The target is the HTH-type transcriptional regulator GadX from Sphingobacterium spiritivorum, or possibly one domain of it. The binder is a helical miniprotein of 71 residues.

Target sequence: MEPHWLCSPIFFKKINIREHAVKKEIAQGSEPFTILRDRLICQLHRPWPALEILASEHNMSKTKFVQSFTRIFGKNYSQFYLDARMEKAAKMILEGVSISVTGMEVGYTNLGHFSKIFKRYYGISPRKYAKKKEIILAQTHPTVA

Starting binder: NEEEEMREVLYEMLLPLVKMALPNISKKEREKKVEELFKKYPEKKIIEIIKKEMSEDKSPSQKELFKALVQ

Structure prediction before any mutation:
Amino acid sequence: MEPHWLCSPIFFKKINIREHAVKKEIAQGSEPFTILRDRLICQLHRPWPALEILASEHNMSKTKFVQSFTRIFGKNYSQFYLDARMEKAAKMILEGVSISVTGMEVGYTNLGHFSKIFKRYYGISPRKYAKKKEIILAQTHPTVA
Amino acid sequence: NEEEEMREVLYEMLLPLVKMALPNISKKEREKKVEELFKKYPEKKIIEIIKKEMSEDKSPSQKELFKALVQ
Repeated sequence: MEPHWLCSPIFFKKINIREHAVKKEIAQGSEPFTILRDRLICQLHRPWPALEILASEHNMSKTKFVQSFTRIFGKNYSQFYLDARMEKAAKMILEGVSISVTGMEVGYTNLGHFSKIFKRYYGISPRKYAKKKEIILAQTHPTVA
Repeated sequence: NEEEEMREVLYEMLLPLVKMALPNISKKEREKKVEELFKKYPEKKIIEIIKKEMSEDKSPSQKELFKALVQ
């Protein structure tokens, strides 16, 4: 039905700071984690897979997988996931998507919980963010007269 | 008053925009960057800066402009 538009190449190109690091690290095992990154970012609306399952898919112990994830991405699994969900949410709100749809599309079933996390992350609630965006967009300058 | 209300609106909108432009700086550094913008530019210019950064029609050079302004 709806494409998960936050999976689009345009969106991921904007947050692809890991591509330069991946080119330097591709030699041994960085490429599977690049594919994993794209997979996880395309599934933000779903619960992320258990670390044990991901580790098994990569033929690693959970401990080894967590260490490799952090080394390659520069942040742990929970932080990567939080950063991705919050970036998608902010962009959706700027594009006019409702707060409830935004929260669900980034994987929150409880809007109160989404709002608290968004506010902690950005310093402003998603409702205030949307309202202040509209206030600012409504500002007009006098015509030349 | 209305000028102080608008300044608060602009301040609160700049915080997430700086976070997205400079994701690795601390919360305190983000707040300092925003305060520096208010010292450097009048409110009308701040409104224009925010509108350009929120625009979906940004050219590639416009996408880098806000980051350059806050660095």

The site lies mostly on helices toward the target's C-terminus. It includes a group of tyrosines (Y121, Y122, Y129), aliphatic residues (A90, L94, I124, I135, I136, L137), several lysines (K128, K132, K133) and a loop bearing Q139 and H141. The starting binder faces it mainly with helices 1 and 3.

All structures and outcomes here come from computation, and none has been measured in an experiment. Each variant makes one or two replacements in the binder and is compared with the working design, the best one so far.

## Variant 1: R30Y

With R30Y, predicted affinity decreases. The arginine, in binder helix 2, only grazes target Y121, and the tyrosine variant cannot be placed on the target with confidence. So light a contact does not explain the loss.

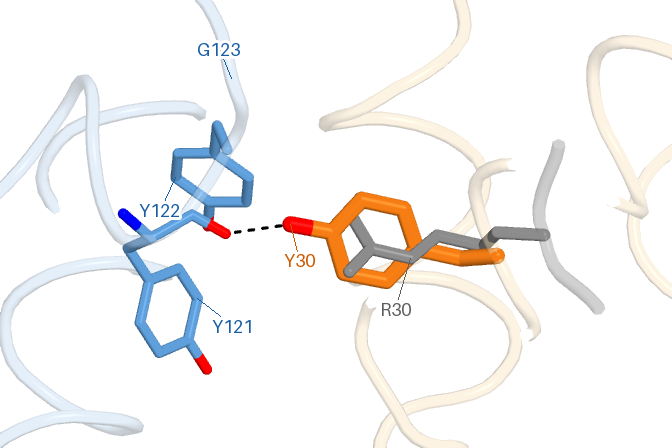
R30Y near target Y121, Y122 and G123, with the old side chain gray, the new one orange and target residues blue. Here and below, any dashes link polar atoms that lie close in one sampled model; the text counts only contacts that most of the models share.

## Variant 2: F38L

F38L strengthens the modelled interaction and enters the working design. Neither side chain at this helix 2 position touches the target steadily. Elsewhere, binder L15 now rests on target G123, and binder R30 hydrogen-bonds to the backbone of target Y121 and Y122. The smaller leucine may let the binder's helices settle differently, an indirect effect.

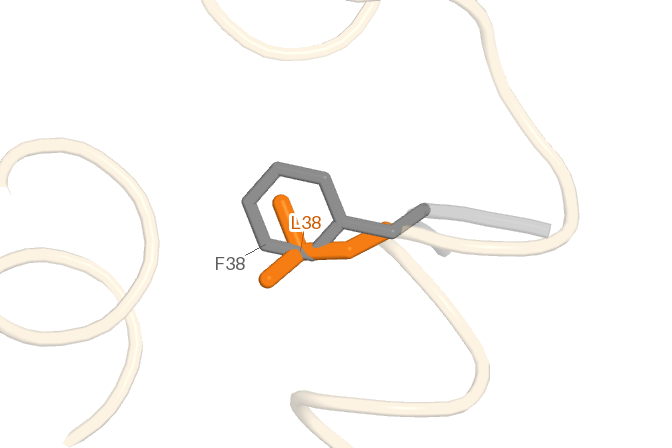
F38L, with no target residue near enough to be drawn.

## Variant 3: L10A and M20I

Together, L10A and M20I sharply lower predicted affinity. In helix 1, L10 lies against target I136 and M20 against target Y122; the variant has no reliable docked arrangement. Alanine removes hydrophobic surface and isoleucine is shorter and stiffer than methionine, so either could be responsible.

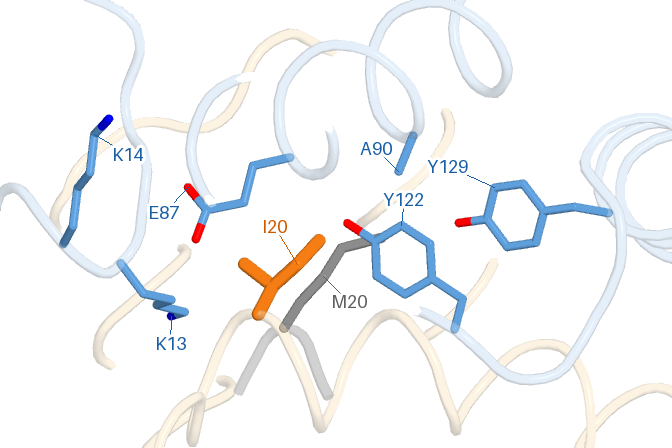
M20I amid target E87, A90, Y122 and Y129.

## Variant 4: M54I and E56D

The pair M54I and E56D outperforms the working design in silico, and both are carried forward. At helix 3 position 54, isoleucine keeps methionine's contacts with target L94 and L137 but drops K133. In the following loop, aspartate no longer presses against target E95, although the like charges remain close. A snug fit between leucines or less crowding of two acids could account for the gain.

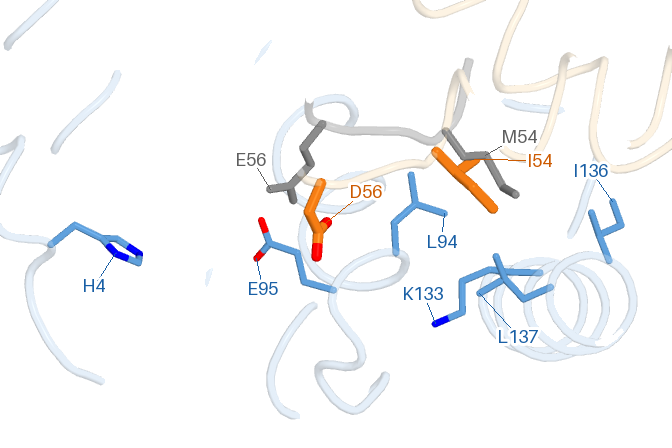
M54I and E56D near target L94, E95, K133 and L137.

## Variant 5: I54T

I54T is predicted to be very harmful. Isoleucine sits against target L94 and L137, whereas threonine yields no trustworthy complex. Both are β-branched, but threonine is smaller and carries a hydroxyl, which suggests that this patch needs nonpolar bulk.

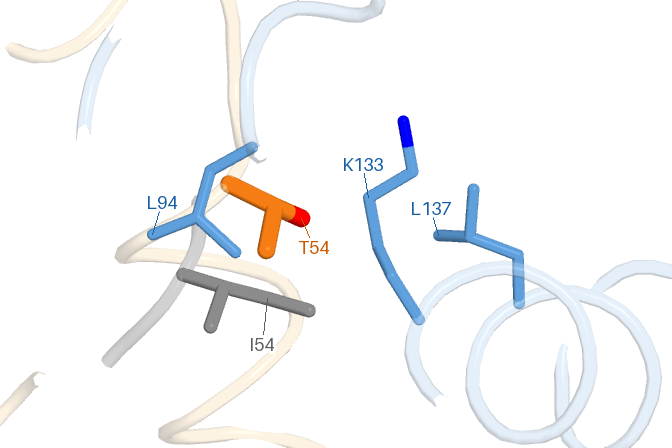
I54T beside target L94, K133 and L137.

## Variant 6: I47D and E48F

Combining I47D with E48F makes the modelled interaction much weaker. In helix 3, I47 leans on target Q139, while E48 has no lasting contact. The variant's placement is uncertain. Putting a charge where a hydrophobic side chain packed is a plausible cause, though the phenylalanine may contribute.

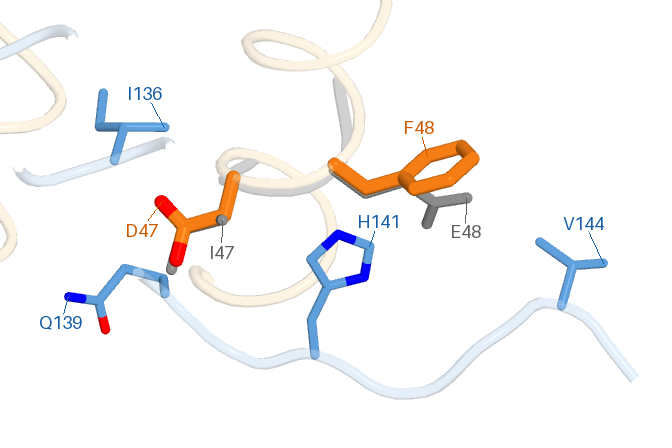
I47D and E48F laid onto the earlier design's pose, near target I136, Q139 and H141.

## Variant 7: P16T and D56W

P16T with D56W is far inferior by the score. The helix 1 proline nestles among target Y122, I124 and Y129, and D56 lies near target E95. No convincing binding mode survives. Proline's nonpolar ring probably suits the aromatic faces better than threonine does, but the bulky tryptophan is also a suspect.

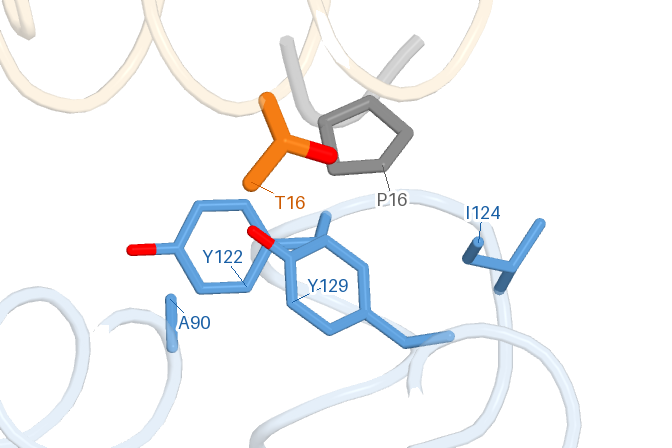
P16T among target A90, Y122, I124 and Y129.

## Variant 8: V9L and K51H

Predicted affinity falls steeply with V9L and K51H. In helix 1, V9 fits against target K132, I135 and I136. In helix 3, K51 runs along target I136 and L137 and hydrogen-bonds to the Q139 backbone. The variant does not dock convincingly, perhaps because leucine crowds the site or histidine lacks lysine's reach.

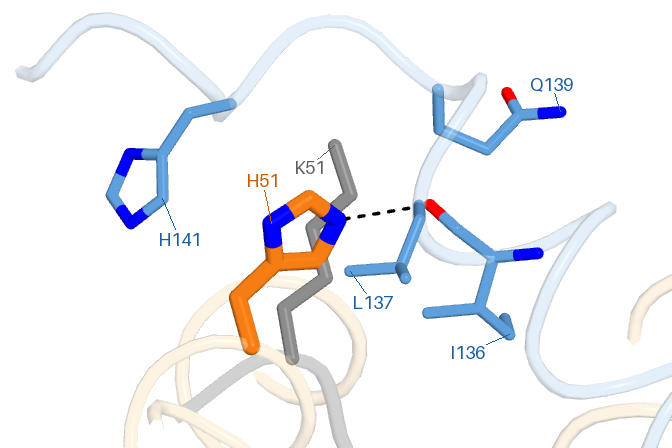
K51H near target I136, L137, Q139 and H141.

## Variant 9: M13Y and E48S

M13Y plus E48S underperforms badly in silico. M13, in helix 1, is surrounded by target Y129, K132, K133 and I136, while E48 makes no steady contact. The variant finds no dependable position. A rigid ring may not fit where flexible methionine does, although serine could also destabilize helix 3.

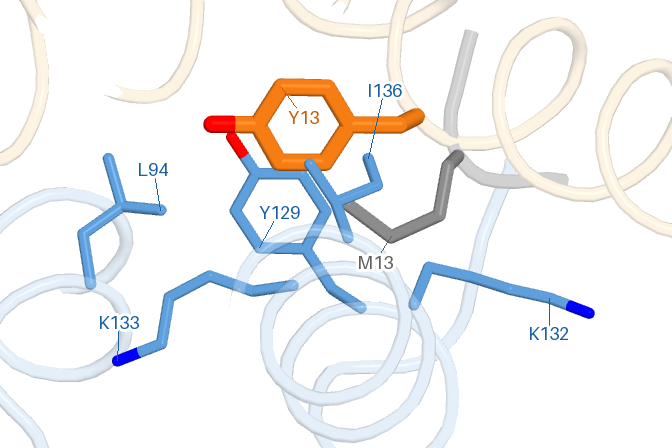
M13Y among target Y129, K132, K133 and I136.

## Variant 10: L15H and M20G

L15H and M20G greatly weaken the modelled interaction. Leucine covers target G123, whereas histidine only brushes target Y122. Glycine gives up methionine's contacts with target A90 and Y122, and binder R30 loses its hold on target Y121 and Y122. This end of helix 1 seems to need its hydrophobic side chains, and glycine may also loosen the helix.

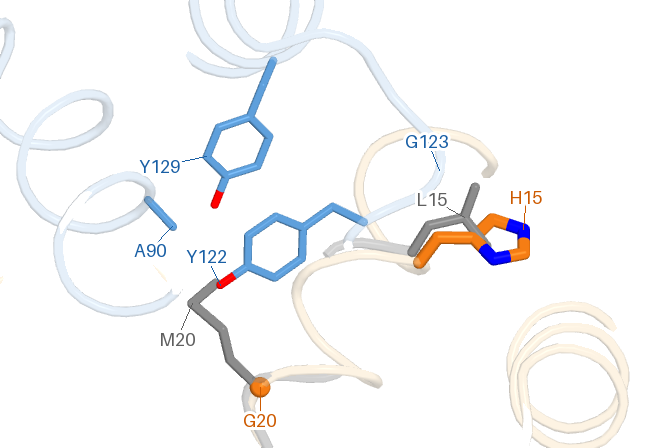
L15H and M20G near target A90, Y122, G123 and Y129.

## Variant 11: K19H and K51Y

The combination of K19H and K51Y is inferior by the score. In helix 1, histidine keeps lysine's contacts with target Y121 and Y122, reaches D83 and E87, and hydrogen-bonds to Y122. Tyrosine at 51 retains target L137 but loses I136 and the hydrogen bond to the Q139 backbone. Binder L10, L15 and R30 also lose contacts, so the losses apparently outweigh the gains.

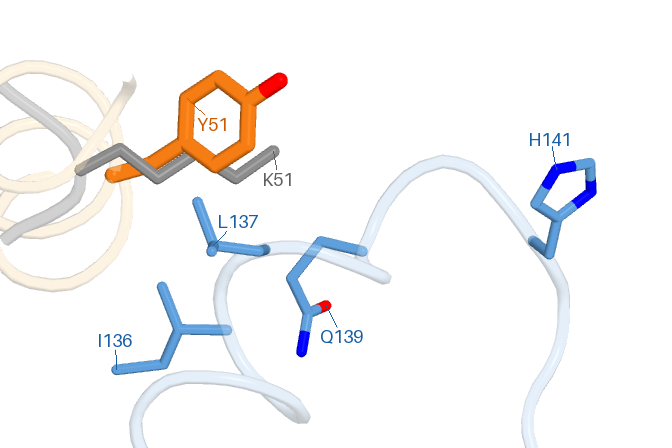
K51Y beside target I136, L137, Q139 and H141.

## Variant 12: L10M and E53L

L10M with E53L increases predicted affinity, and both join the working design. Methionine touches target I136 more lightly than leucine did, and helix 3 position 53 has no steady contact either way. Elsewhere, binder E12 gains a salt bridge to target K128 and binder I54 reaches K133, while binder M13 and M20 let go of I136 and A90, respectively. The benefit may come from this resettling, and neither replacement can claim it alone.

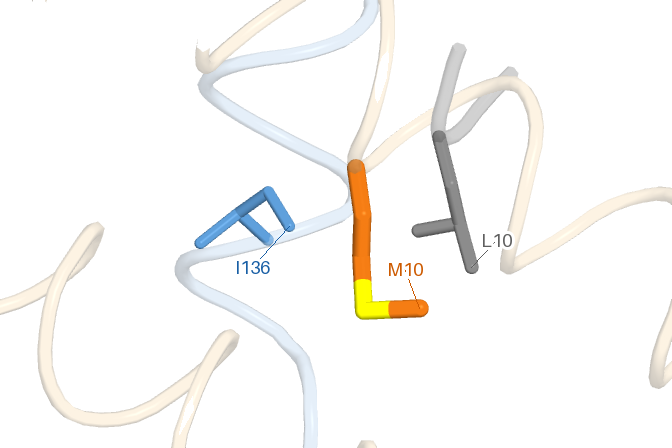
L10M next to target I136.

## Variant 13: R30Y and K44M

Pairing R30Y with K44M is predicted to be strongly harmful. Tyrosine preserves the hydrogen bond to the target's Y121 backbone, and methionine, in helix 3, keeps lysine's contact with target H141. These local contacts do not explain the drop. The salt bridge from binder E12 to target K128 disappears, however, hinting at an indirect effect.

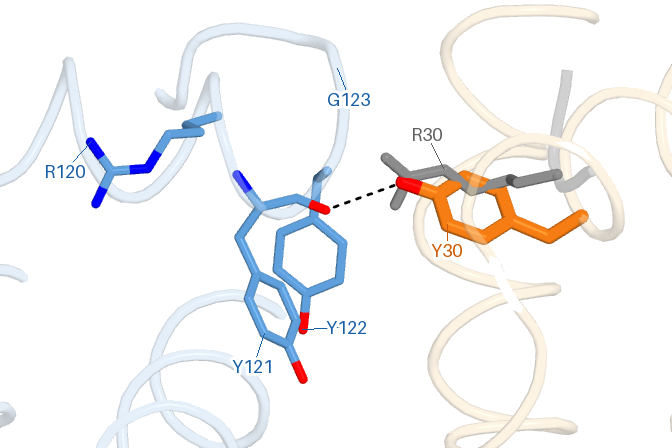
R30Y near target R120, Y121, Y122 and G123.

## Variant 14: E8Y and K19A

With E8Y and K19A, the modelled interaction gets weaker. Helix 1 position 8 just skims target K132 with either side chain. Lysine at 19 lies across target Y121 and Y122, but alanine scarcely reaches Y122. Binder M20 gains target E87 and A90, while binder L15 leaves G123. Losing lysine's long chain over the rings is the likelier cause.

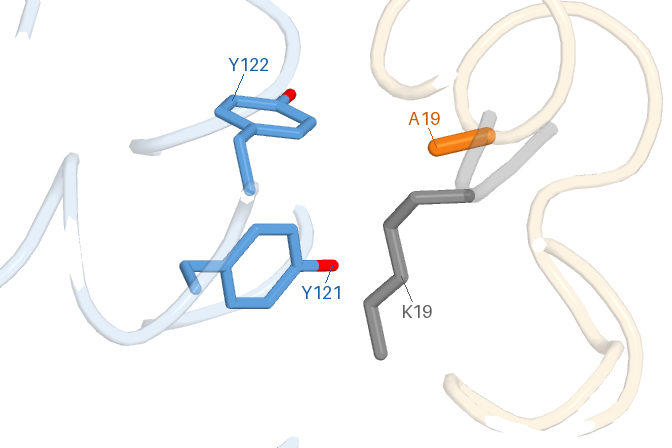
K19A beside target Y121 and Y122.

## Variant 15: M13I and P16I

M13I and P16I together bring a large decrease in predicted affinity. Both isoleucines keep their predecessors' target neighbors: Y129, K132 and K133 at position 13, and Y122, I124 and Y129 at 16. Yet the binder shifts, breaking the links from its E12, L15 and R30 to target K128, G123 and Y121. Shape appears to matter here as well as hydrophobicity.

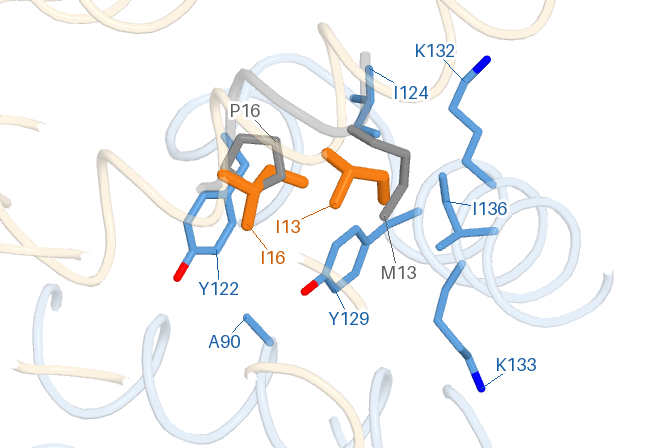
M13I and P16I among target Y122, I124, Y129, K132 and K133.

## Variant 16: E12Q

E12Q underperforms by a wide margin in silico. Glutamine still lies against target I124 and K132, but it cannot form glutamate's salt bridges to K128 and K132. Binder L15 also leaves target G123, and binder D57 approaches the like-charged target E95. Because the two side chains are nearly the same size, this single replacement points to the negative charge as what matters.

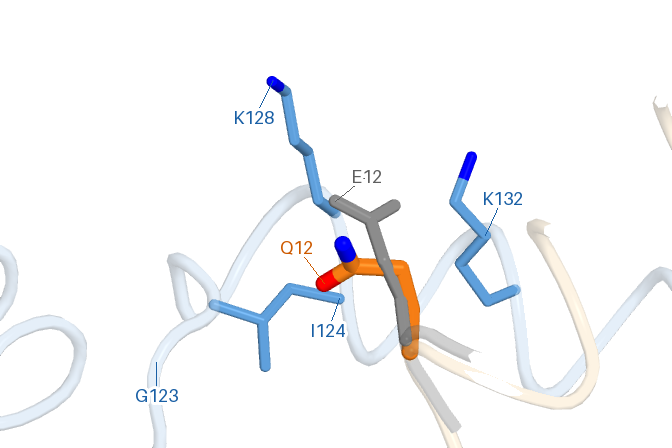
E12Q near target I124, K128 and K132.

## Variant 17: R30A and K44D

For R30A with K44D, the modelled interaction is far weaker. Alanine loses arginine's hydrogen bond to the target's Y121 backbone, while aspartate still touches target H141. Binder E12 loses its bridge to target K128 and its packing against K132, and binder L15 leaves G123. R30 may help seat this edge of the interface, but its role is not separated from that of K44.

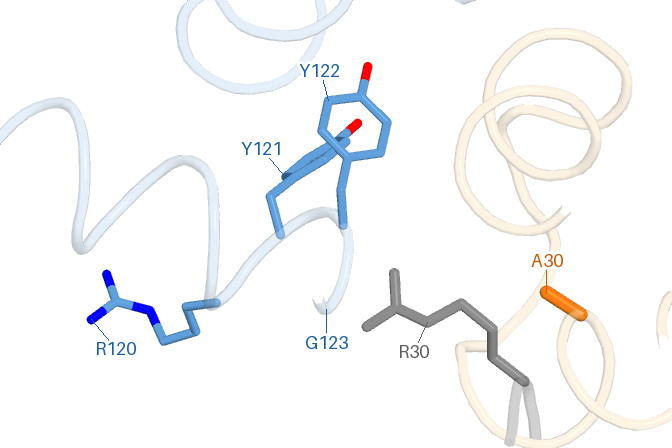
R30A near target R120, Y121, Y122 and G123.

## Variant 18: M13W

M13W is predicted to do great harm. Methionine fits among target Y129, K132 and K133, but tryptophan leaves the binder without a credible placement. As with the tyrosine tried earlier, a large, rigid ring probably overfills this space.

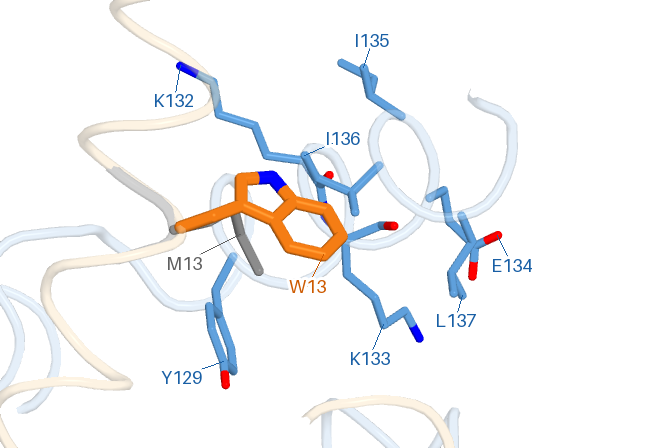
M13W laid onto the earlier design's pose, among target Y129, K132, K133 and I136.

## Variant 19: M10L and I47M

M10L with I47M is markedly inferior by the score. Leucine restores packing against target I136, as does binder M13, but methionine at 47 loses I136 and keeps only Q139. Binder E12 loses its bridge to target K128, and binder K51 leaves L137. That bridge appeared when methionine arrived at position 10, so the two may be linked, although both changes came with a second replacement.

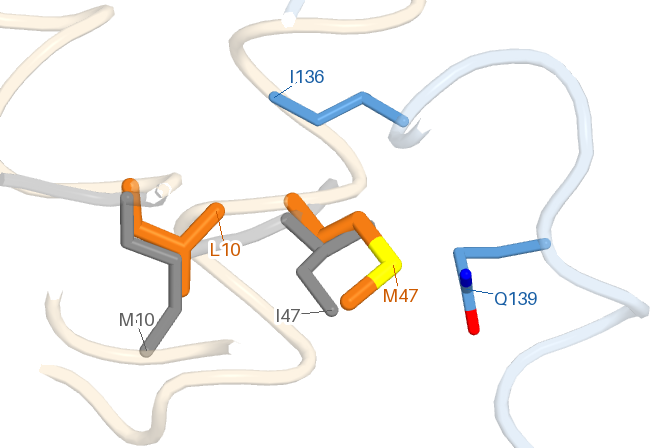
M10L and I47M near target I136 and Q139.

## The resulting design and its target

The best design is variant 12, which carries L10M, F38L, E53L, M54I and E56D. It is far superior to the start by the score, and its interface is predicted with confidence.

Final binder: NEEEEMREVMYEMLLPLVKMALPNISKKEREKKVEELLKKYPEKKIIEIIKKLISDDKSPSQKELFKALVQ

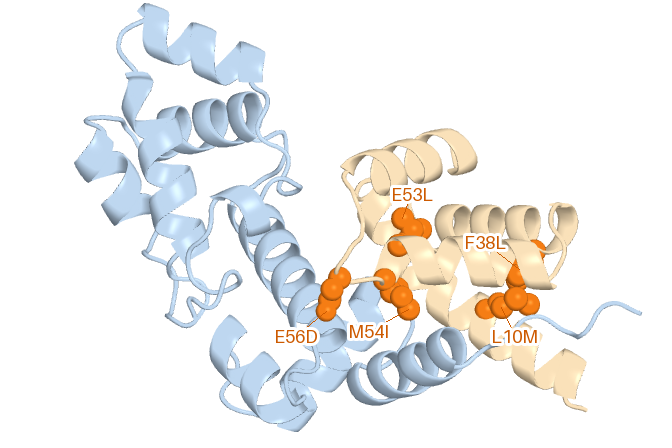
The final complex, with the target pale blue, the binder pale orange and side chains that differ from the start as orange spheres.

The clearest preferences in the predictions come from single replacements. They favor a negative charge at binder position 12, facing target K128 and K132; flexible methionine at 13, among Y129, K132 and K133; and nonpolar bulk such as isoleucine at 54, against L94 and L137. Leucine is favored over phenylalanine at 38, away from the interface.

With less certainty, since most evidence comes from pairs, they favor keeping binder L15, P16, K19, M20 and R30 around the target's stretch from Y121 to I124. Likewise, they favor compact V9 and hydrophobic I47 against target I136, with long K51 reaching the Q139 backbone.

The predictions argue against neutralizing position 12, placing large rings at 13 or making 54 small and polar. More tentatively, they disfavor a charge at 47, tyrosine at 30 and trimming the side chains that cover the target's tyrosines.